Mutations in a nanobody designed against coproporphyrinogen III oxidase

The target was coproporphyrinogen III oxidase from Flavobacterium, with the sequence: MKIRFSENELNFLKSTLFKEKINLDLTLIKEEMTNISDDFADEIRDWALEKQQVVGFDENYELTKEGKILENIIDKLCN

The starting nanobody, numbered sequentially rather than by an antibody scheme, was: QVQLQESGGGLVQAGGSLRLSCAASGSLSGIKVLGWYRQAPGKEREQVAGILILGRTFYADSVKGRFTISRDNDTVYLQMNSLKPEDTAVYYCAASLSFSGVRSGDWDYWGQGTQVTVSS

Modelled complex:
């Protein structure tokens, strides 16, 4: 699998995923990623889907800044 | 390429209950939100309830505490309790490929609708 994250998406992952999923090989997460296993991508996507439920929507059911970033990450990992 | 089919509509007396079902067929790949809308004669279609793919729910203020959305695999339910004549409408199941659809109302797939009539 080949994935390209924006600078904002990578910074979000570094500030959140890296602190929450210390059991992953986080050295594999970089702006441009090639030959990523399906299992590795699935684990990040599943984390992002869970995070979306917690931080992705405000009290008016609008997407937050975090929610928009998370949706883009999820979509890139669902290929 | 999702097909949605509602069932469970009908005539019920005020104060009664109905349970709507929505069977989804085809691929649910990429579906992020599922939900229920309704449209009464002469009124605009309005959101009733929705459920994110991992289970977070949301409701219109007019139905909070009376209606419950739930999901079991490819079937979405709407349990409607304490029904009022104002709940009379055609109820539609809908699905969205986008989380932003929760607020926008521009959903990608729609069912044919099932009539709910609440008599006084």
């Amino acid at each position: 699998m080949k994935i390209r994250f924006s600078e904002n998406e990578l910074n979000f992952l570094k500030s959140t995923l890296f602190k929450e999923k210390i059991n992953l090989d986080l050295t594999l997460i970089k702006e441009e990623m090639t030959n990523i296993s399906d299992d590795f991508a699935d684990e990040i996507r599943d984390w992002a889907l869970e995070k979306q439920q917690v931080v992705g929507f405000d009290e008016n059911y609008e997407l937050t800044k975090e929610g928009k970033i998370l949706e883009n990450i999820i979509d890139k990992l669902c290929n | 390429q999702v097909q949605l089919q509602e069932s469970g509509g009908g005539l019920v007396q005020a104060g009664g209950s109905l349970r709507l079902s929505c069977a989804a067929s085809g691929s649910l790949s990429g579906i992020k939100v599922l939900g229920w809308y309704r449209q009464a004669p002469g009124k605009e279609r309005e959101q009733v309830a929705g459920i994110l793919i991992l289970g977070r729910t949301f409701y219109a203020d007019s139905v909070k505490g009376r209606f419950t959305i739930s999901r079991d695999n490819d079937t979405v339910y709407l349990q409607m309790n304490s029904l009022k004549p104002e709940d009379t409408a055609v109820y539609y199941c809908a699905a969205s490929l986008s989380f932003s659809g929760v607020r926008s109302g521009d959903w990608d797939y729609w069912g044919q609708g099932t009539q709910v009539t609440v008599s006084s």

All structures and effects on binding described here were predicted by computation, and none was measured in a laboratory.

The first design carried I53F/Y59D/F99L, and its predicted binding was weaker than that of the starting nanobody. Binder Phe99 had rested against target Gln52, Phe57 and Glu71, with a backbone hydrogen bond to Glu71, whereas binder Ile53 and Tyr59 had only grazed the surface. The variant could not be placed reliably, and the starting design was kept.

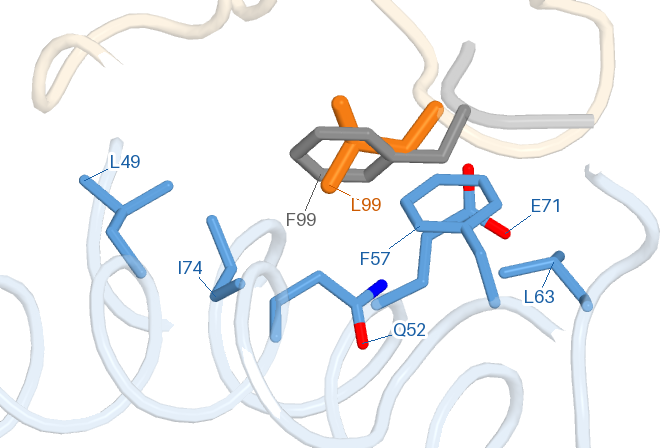
F99L near target Leu49, Gln52, Phe57, Leu63, Glu71 and Ile74, with the old side chain gray, the new one orange and target residues blue. Dashes in these pictures mark polar contacts in a single prediction; the discussion ignores those that don't recur across predictions.

L54A/R56K strengthened predicted binding and became the best design so far. Binder Ala54 still touched target Leu49 and Gln53, but gave up the Glu50 contact and a backbone hydrogen bond to Gln53. Binder Lys56 kept the arginine's hydrogen bonds to Gln53 and added packing against it. Elsewhere, binder Ile53 and Val102 gained packing against target Leu49 and Tyr61, respectively, while binder Lys32 lost its salt bridge to target Glu71. The CDR2 loop may have settled more closely, though neither mutation could be credited alone.

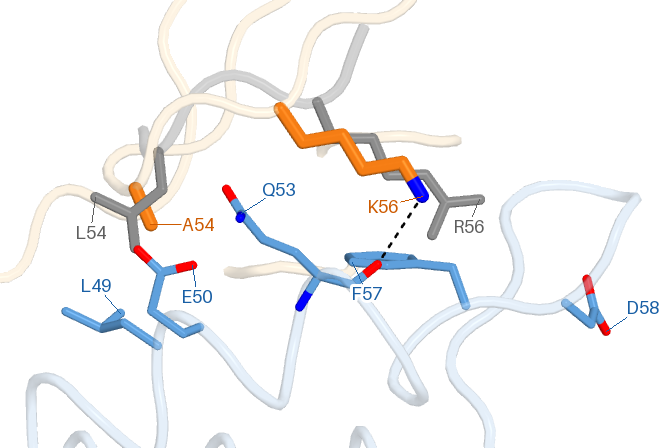
L54A/R56K with target Leu49, Glu50, Gln53, Phe57 and Asp58.

Adding L52Q made predicted binding much weaker. Binder Leu52 had lain against target Gln53 and Phe57, and the variant yielded no dependable complex. A polar amide was probably a poor substitute for a hydrocarbon side chain beside the aromatic ring.

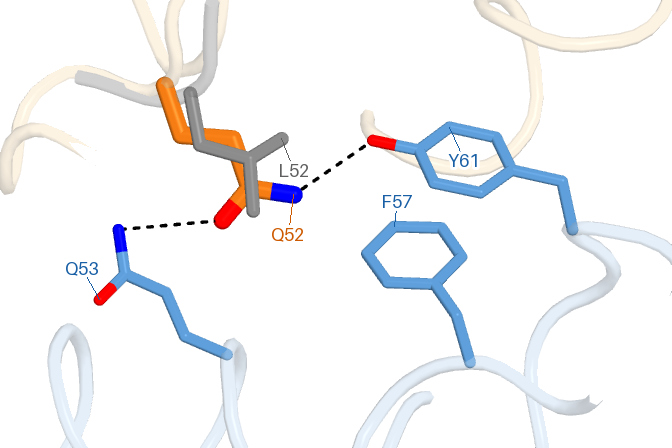
L52Q beside target Gln53, Phe57 and Tyr61.

I53L/S98G/F99W was far inferior by the score. In the best design so far, binder Ile53 touched target Leu49, binder Ser98 hydrogen-bonded to target Glu71, and binder Phe99 sat among target Gln52, Phe57, Leu63, Glu71 and Ile74. Tryptophan may have overfilled that site, or glycine loosened CDR3, but the variant's position was too uncertain to tell.

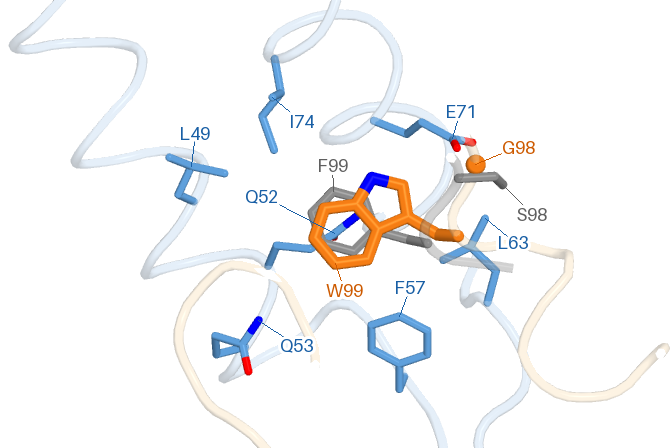
S98G/F99W with target Leu49, Gln52, Gln53, Phe57, Leu63, Glu71 and Ile74.

With F99L alone, predicted binding was much weaker, and no credible binding mode emerged. Leucine is hydrophobic but smaller and lacks a flat ring, which suggested that the site around target Phe57, Leu63 and Ile74 depended on the shape of phenylalanine as well as its nonpolar character.

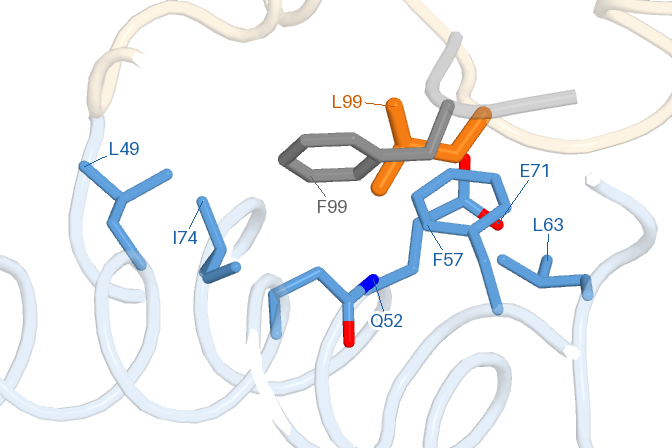
F99L among target Leu49, Gln52, Phe57, Leu63, Glu71 and Ile74.

The G55E design was inferior by the score. Binder Glu55 retained the glycine's backbone hydrogen bond to target Gln53, so the contacts did not explain the decline.

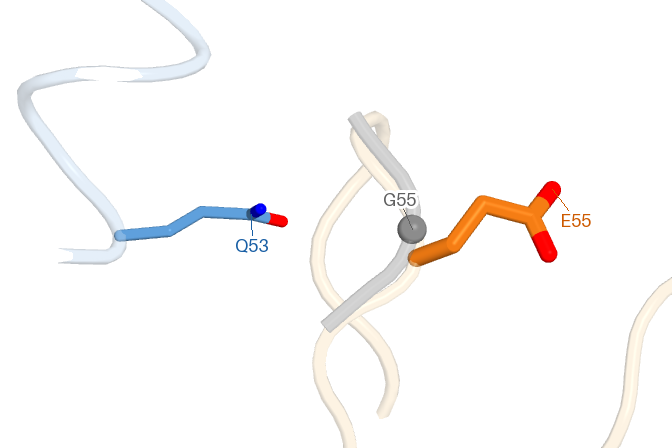
G55E next to target Gln53.

K32Y/A54V/K56L greatly weakened predicted binding and left the nanobody without a reliable placement. The mutations removed the charge that paired binder Lys32 with target Asp75, enlarged binder Ala54 beside target Leu49 and Gln53, and replaced binder Lys56, another partner of Gln53. Any of these could have contributed.

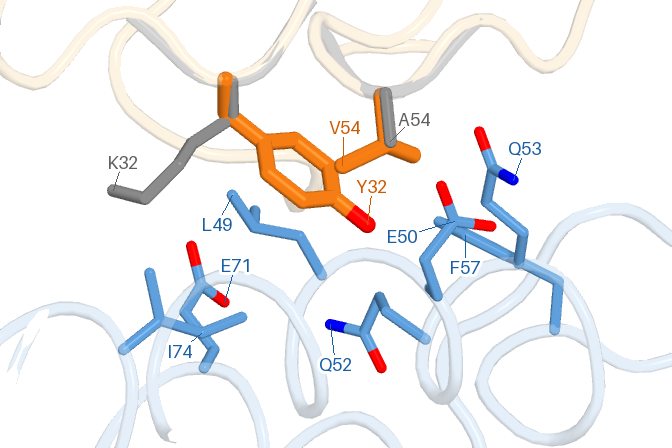
K32Y/A54V laid onto the earlier design's pose, with target Leu49, Glu50, Gln52, Gln53, Phe57, Glu71 and Ile74.

S29R gave stronger predicted binding and was carried forward with L54A/R56K. Binder Ser29, in CDR1, had made no consistent contact. Arg29 formed a salt bridge with target Asp42, hydrogen-bonded to the backbone of target Leu77 and Cys78, and leaned against Cys78. The long side chain, with its positive charge and several hydrogen-bond donors, apparently gained enough to offset the nearby like charge of target Arg45.

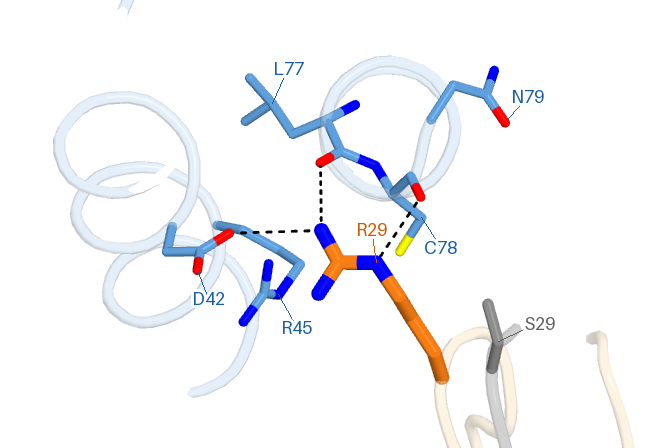
S29R with target Asp42, Arg45, Leu77, Cys78 and Asn79.

R29P/V102L was far inferior by the score to the best design so far. Binder Pro29 kept none of the arginine's contacts, and binder Leu102 still met target Phe57 but no longer Tyr61. A restored salt bridge between binder Lys32 and target Glu71 did not compensate. Losing the arginine probably mattered, although V102L was not tested separately.

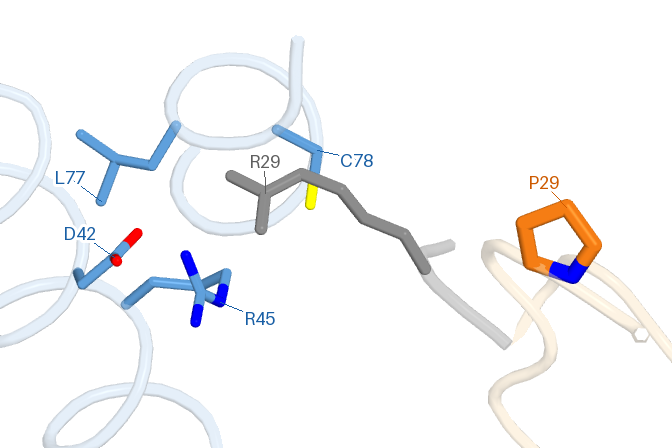
R29P with target Asp42, Arg45, Leu77 and Cys78.

For G55T/F99W, predicted binding was much weaker, and the arrangement of the complex was unresolved. Binder Gly55 had hydrogen-bonded to target Gln53, and binder Phe99 had filled the site beside target Phe57. Both positions had already proved sensitive to single mutations, so either could have been responsible.

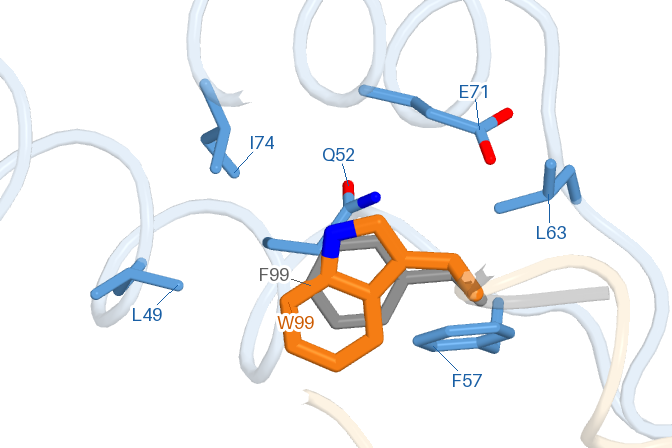
F99W among target Leu49, Gln52, Phe57, Leu63, Glu71 and Ile74.

S98L left predicted binding essentially unchanged and was not adopted. The hydrogen bond from binder Ser98 to target Glu71 gave way to a glancing contact from leucine, suggesting that this bond contributed little overall.

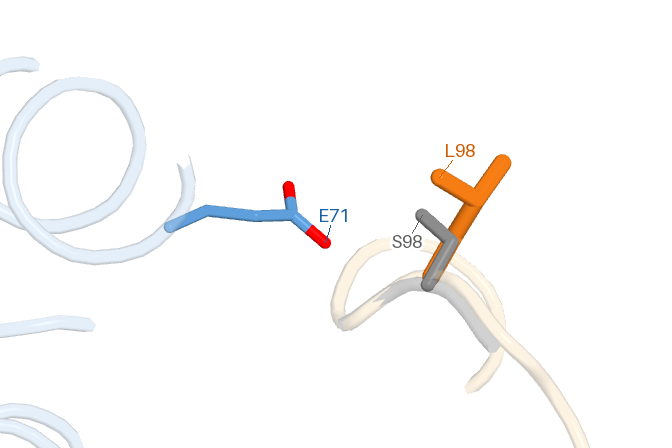
S98L beside target Glu71.

After G55S, predicted binding was weaker, although the backbone hydrogen bond to target Gln53 again survived. Because both a small neutral side chain and a larger charged one were unfavorable here, the loop may have needed a backbone conformation that glycine adopts most easily.

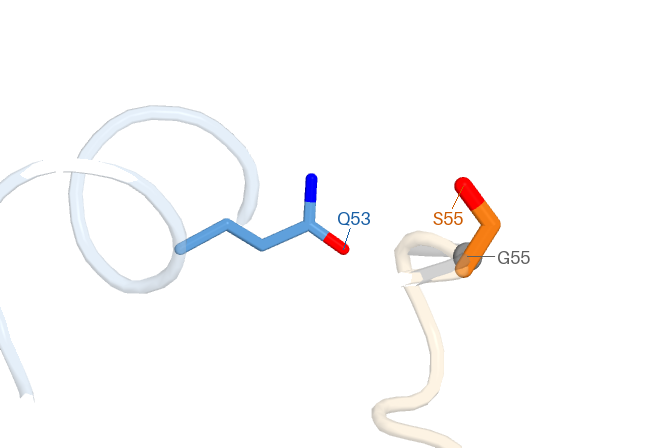
G55S next to target Gln53.

G30T/F58V proved inferior by the score. Binder Thr30 brushed target Cys78, where glycine had made no stable contact, and binder Val58 still met target Tyr61. However, binder Val102 lost its packing against Tyr61, and binder Arg103 lost its salt bridge to target Glu62. An indirect disturbance of CDR3 may therefore have caused the decline.

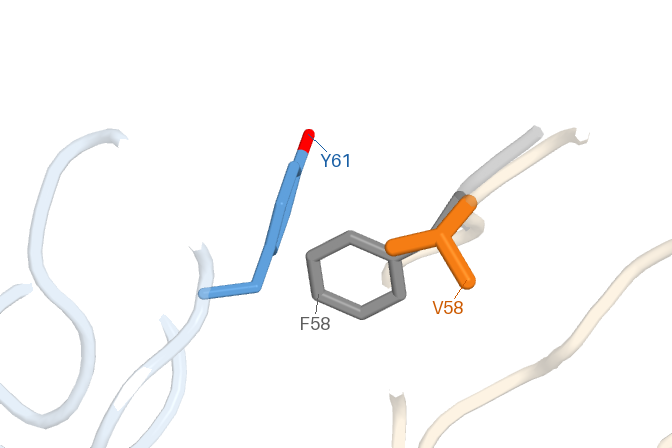
F58V beside target Tyr61.

G30R/F58Y/S98L was superior by the score, and all three mutations were kept. Binder Arg30 made a new packing contact with target Cys78, and binder Arg29 gained one with target Arg45. Binder Tyr58 and Leu98 only skimmed target Tyr61 and Glu71, respectively, in place of the earlier packing and hydrogen bond. Since S98L alone had been neutral, closer CDR1 packing was a plausible explanation, but neither G30R nor F58Y was isolated.

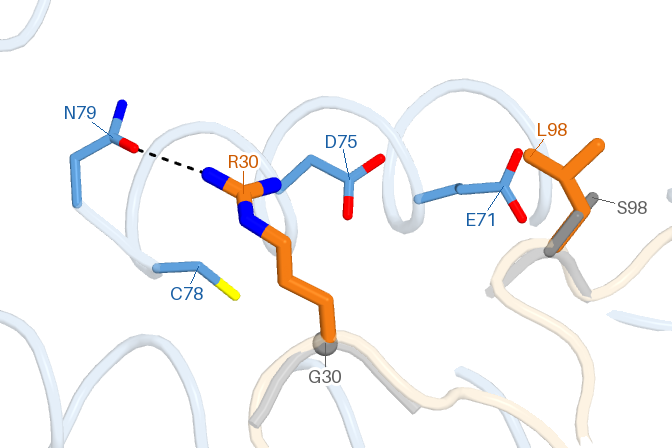
G30R/S98L with target Glu71, Asp75, Cys78 and Asn79.

With A54S/Y58K/F99L, predicted binding was much weaker, and no trustworthy complex was obtained. Binder Ala54 had rested against target Leu49 and Gln53, and binder Tyr58 had lightly touched target Tyr61. Removing the ring of binder Phe99 had been highly damaging on its own and was probably enough to explain the result.

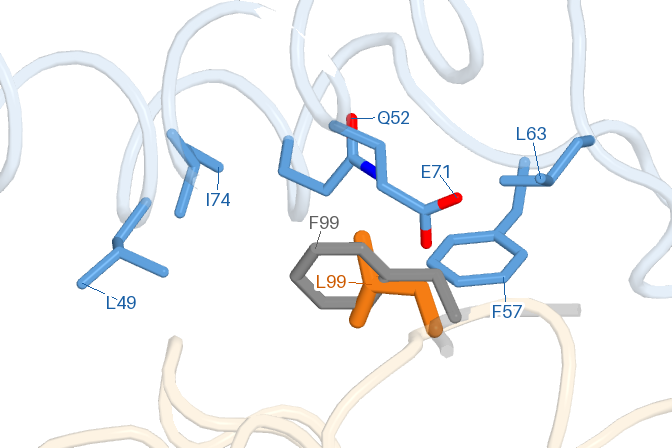
F99L laid onto the earlier design's pose, with target Leu49, Gln52, Phe57, Leu63, Glu71 and Ile74.

W107Y weakened predicted binding. Neither residue at this CDR3 position touched the target consistently. Even so, binder Phe99 lost contact with target Leu63 and binder Val102 with target Tyr61, while binder Arg30 gained a salt bridge to target Asp75 and a hydrogen bond to its backbone. The tryptophan may have supported the shape of CDR3.

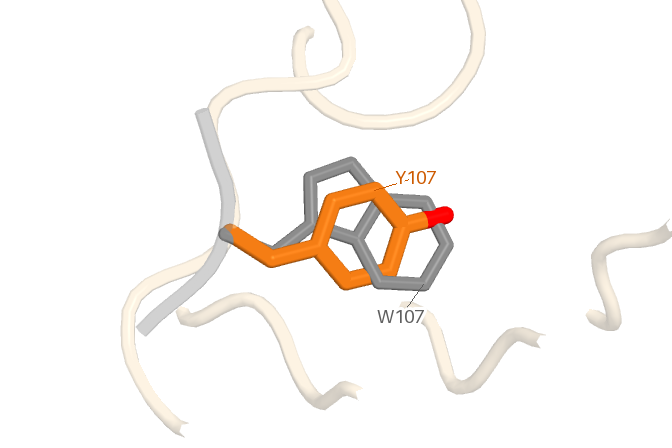
W107Y, with no target residue close enough to be drawn.

The best design overall carried S29R/G30R/L54A/R56K/F58Y/S98L. It was far superior by the score to the starting nanobody, and its interface was predicted with moderate confidence. Its sequence was: QVQLQESGGGLVQAGGSLRLSCAASGSLRRIKVLGWYRQAPGKEREQVAGILIAGKTYYADSVKGRFTISRDNDTVYLQMNSLKPEDTAVYYCAASLLFSGVRSGDWDYWGQGTQVTVSS

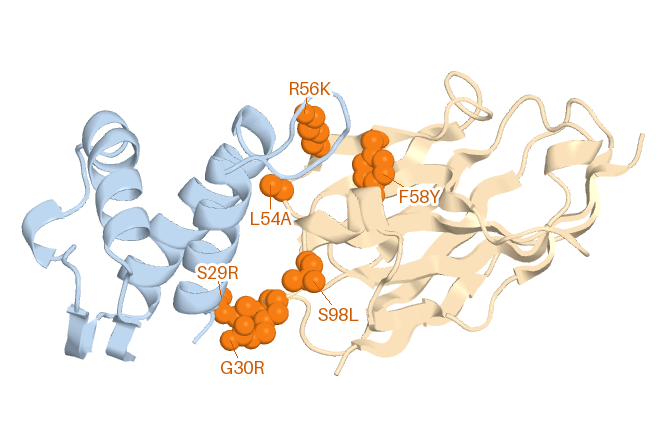
The whole final complex, with the target pale blue, the binder pale orange and the side chains that differ from the start as orange spheres.

For this target, the predictions favored a nonpolar center, with binder Phe99 among target Phe57, Leu63 and Ile74, and binder Leu52 and Val102 also against Phe57. Along target Leu49 and Gln53, they favored a CDR2 with nonpolar Ile53, Gly55, and the combination of small Ala54 with hydrogen-bonding Lys56. Positive side chains completed the interface: binder Arg29, Lys32 and Arg103 paired with target Asp42, Asp75 and Glu62, respectively, although only the benefit of Arg29 was isolated. The predictions disfavored polar glutamine at binder position 52, every replacement tried for Gly55, leucine at 99 and tyrosine in place of Trp107. Tryptophan at 99 and proline at 29 also appeared unfavorable, but were tested only alongside other mutations.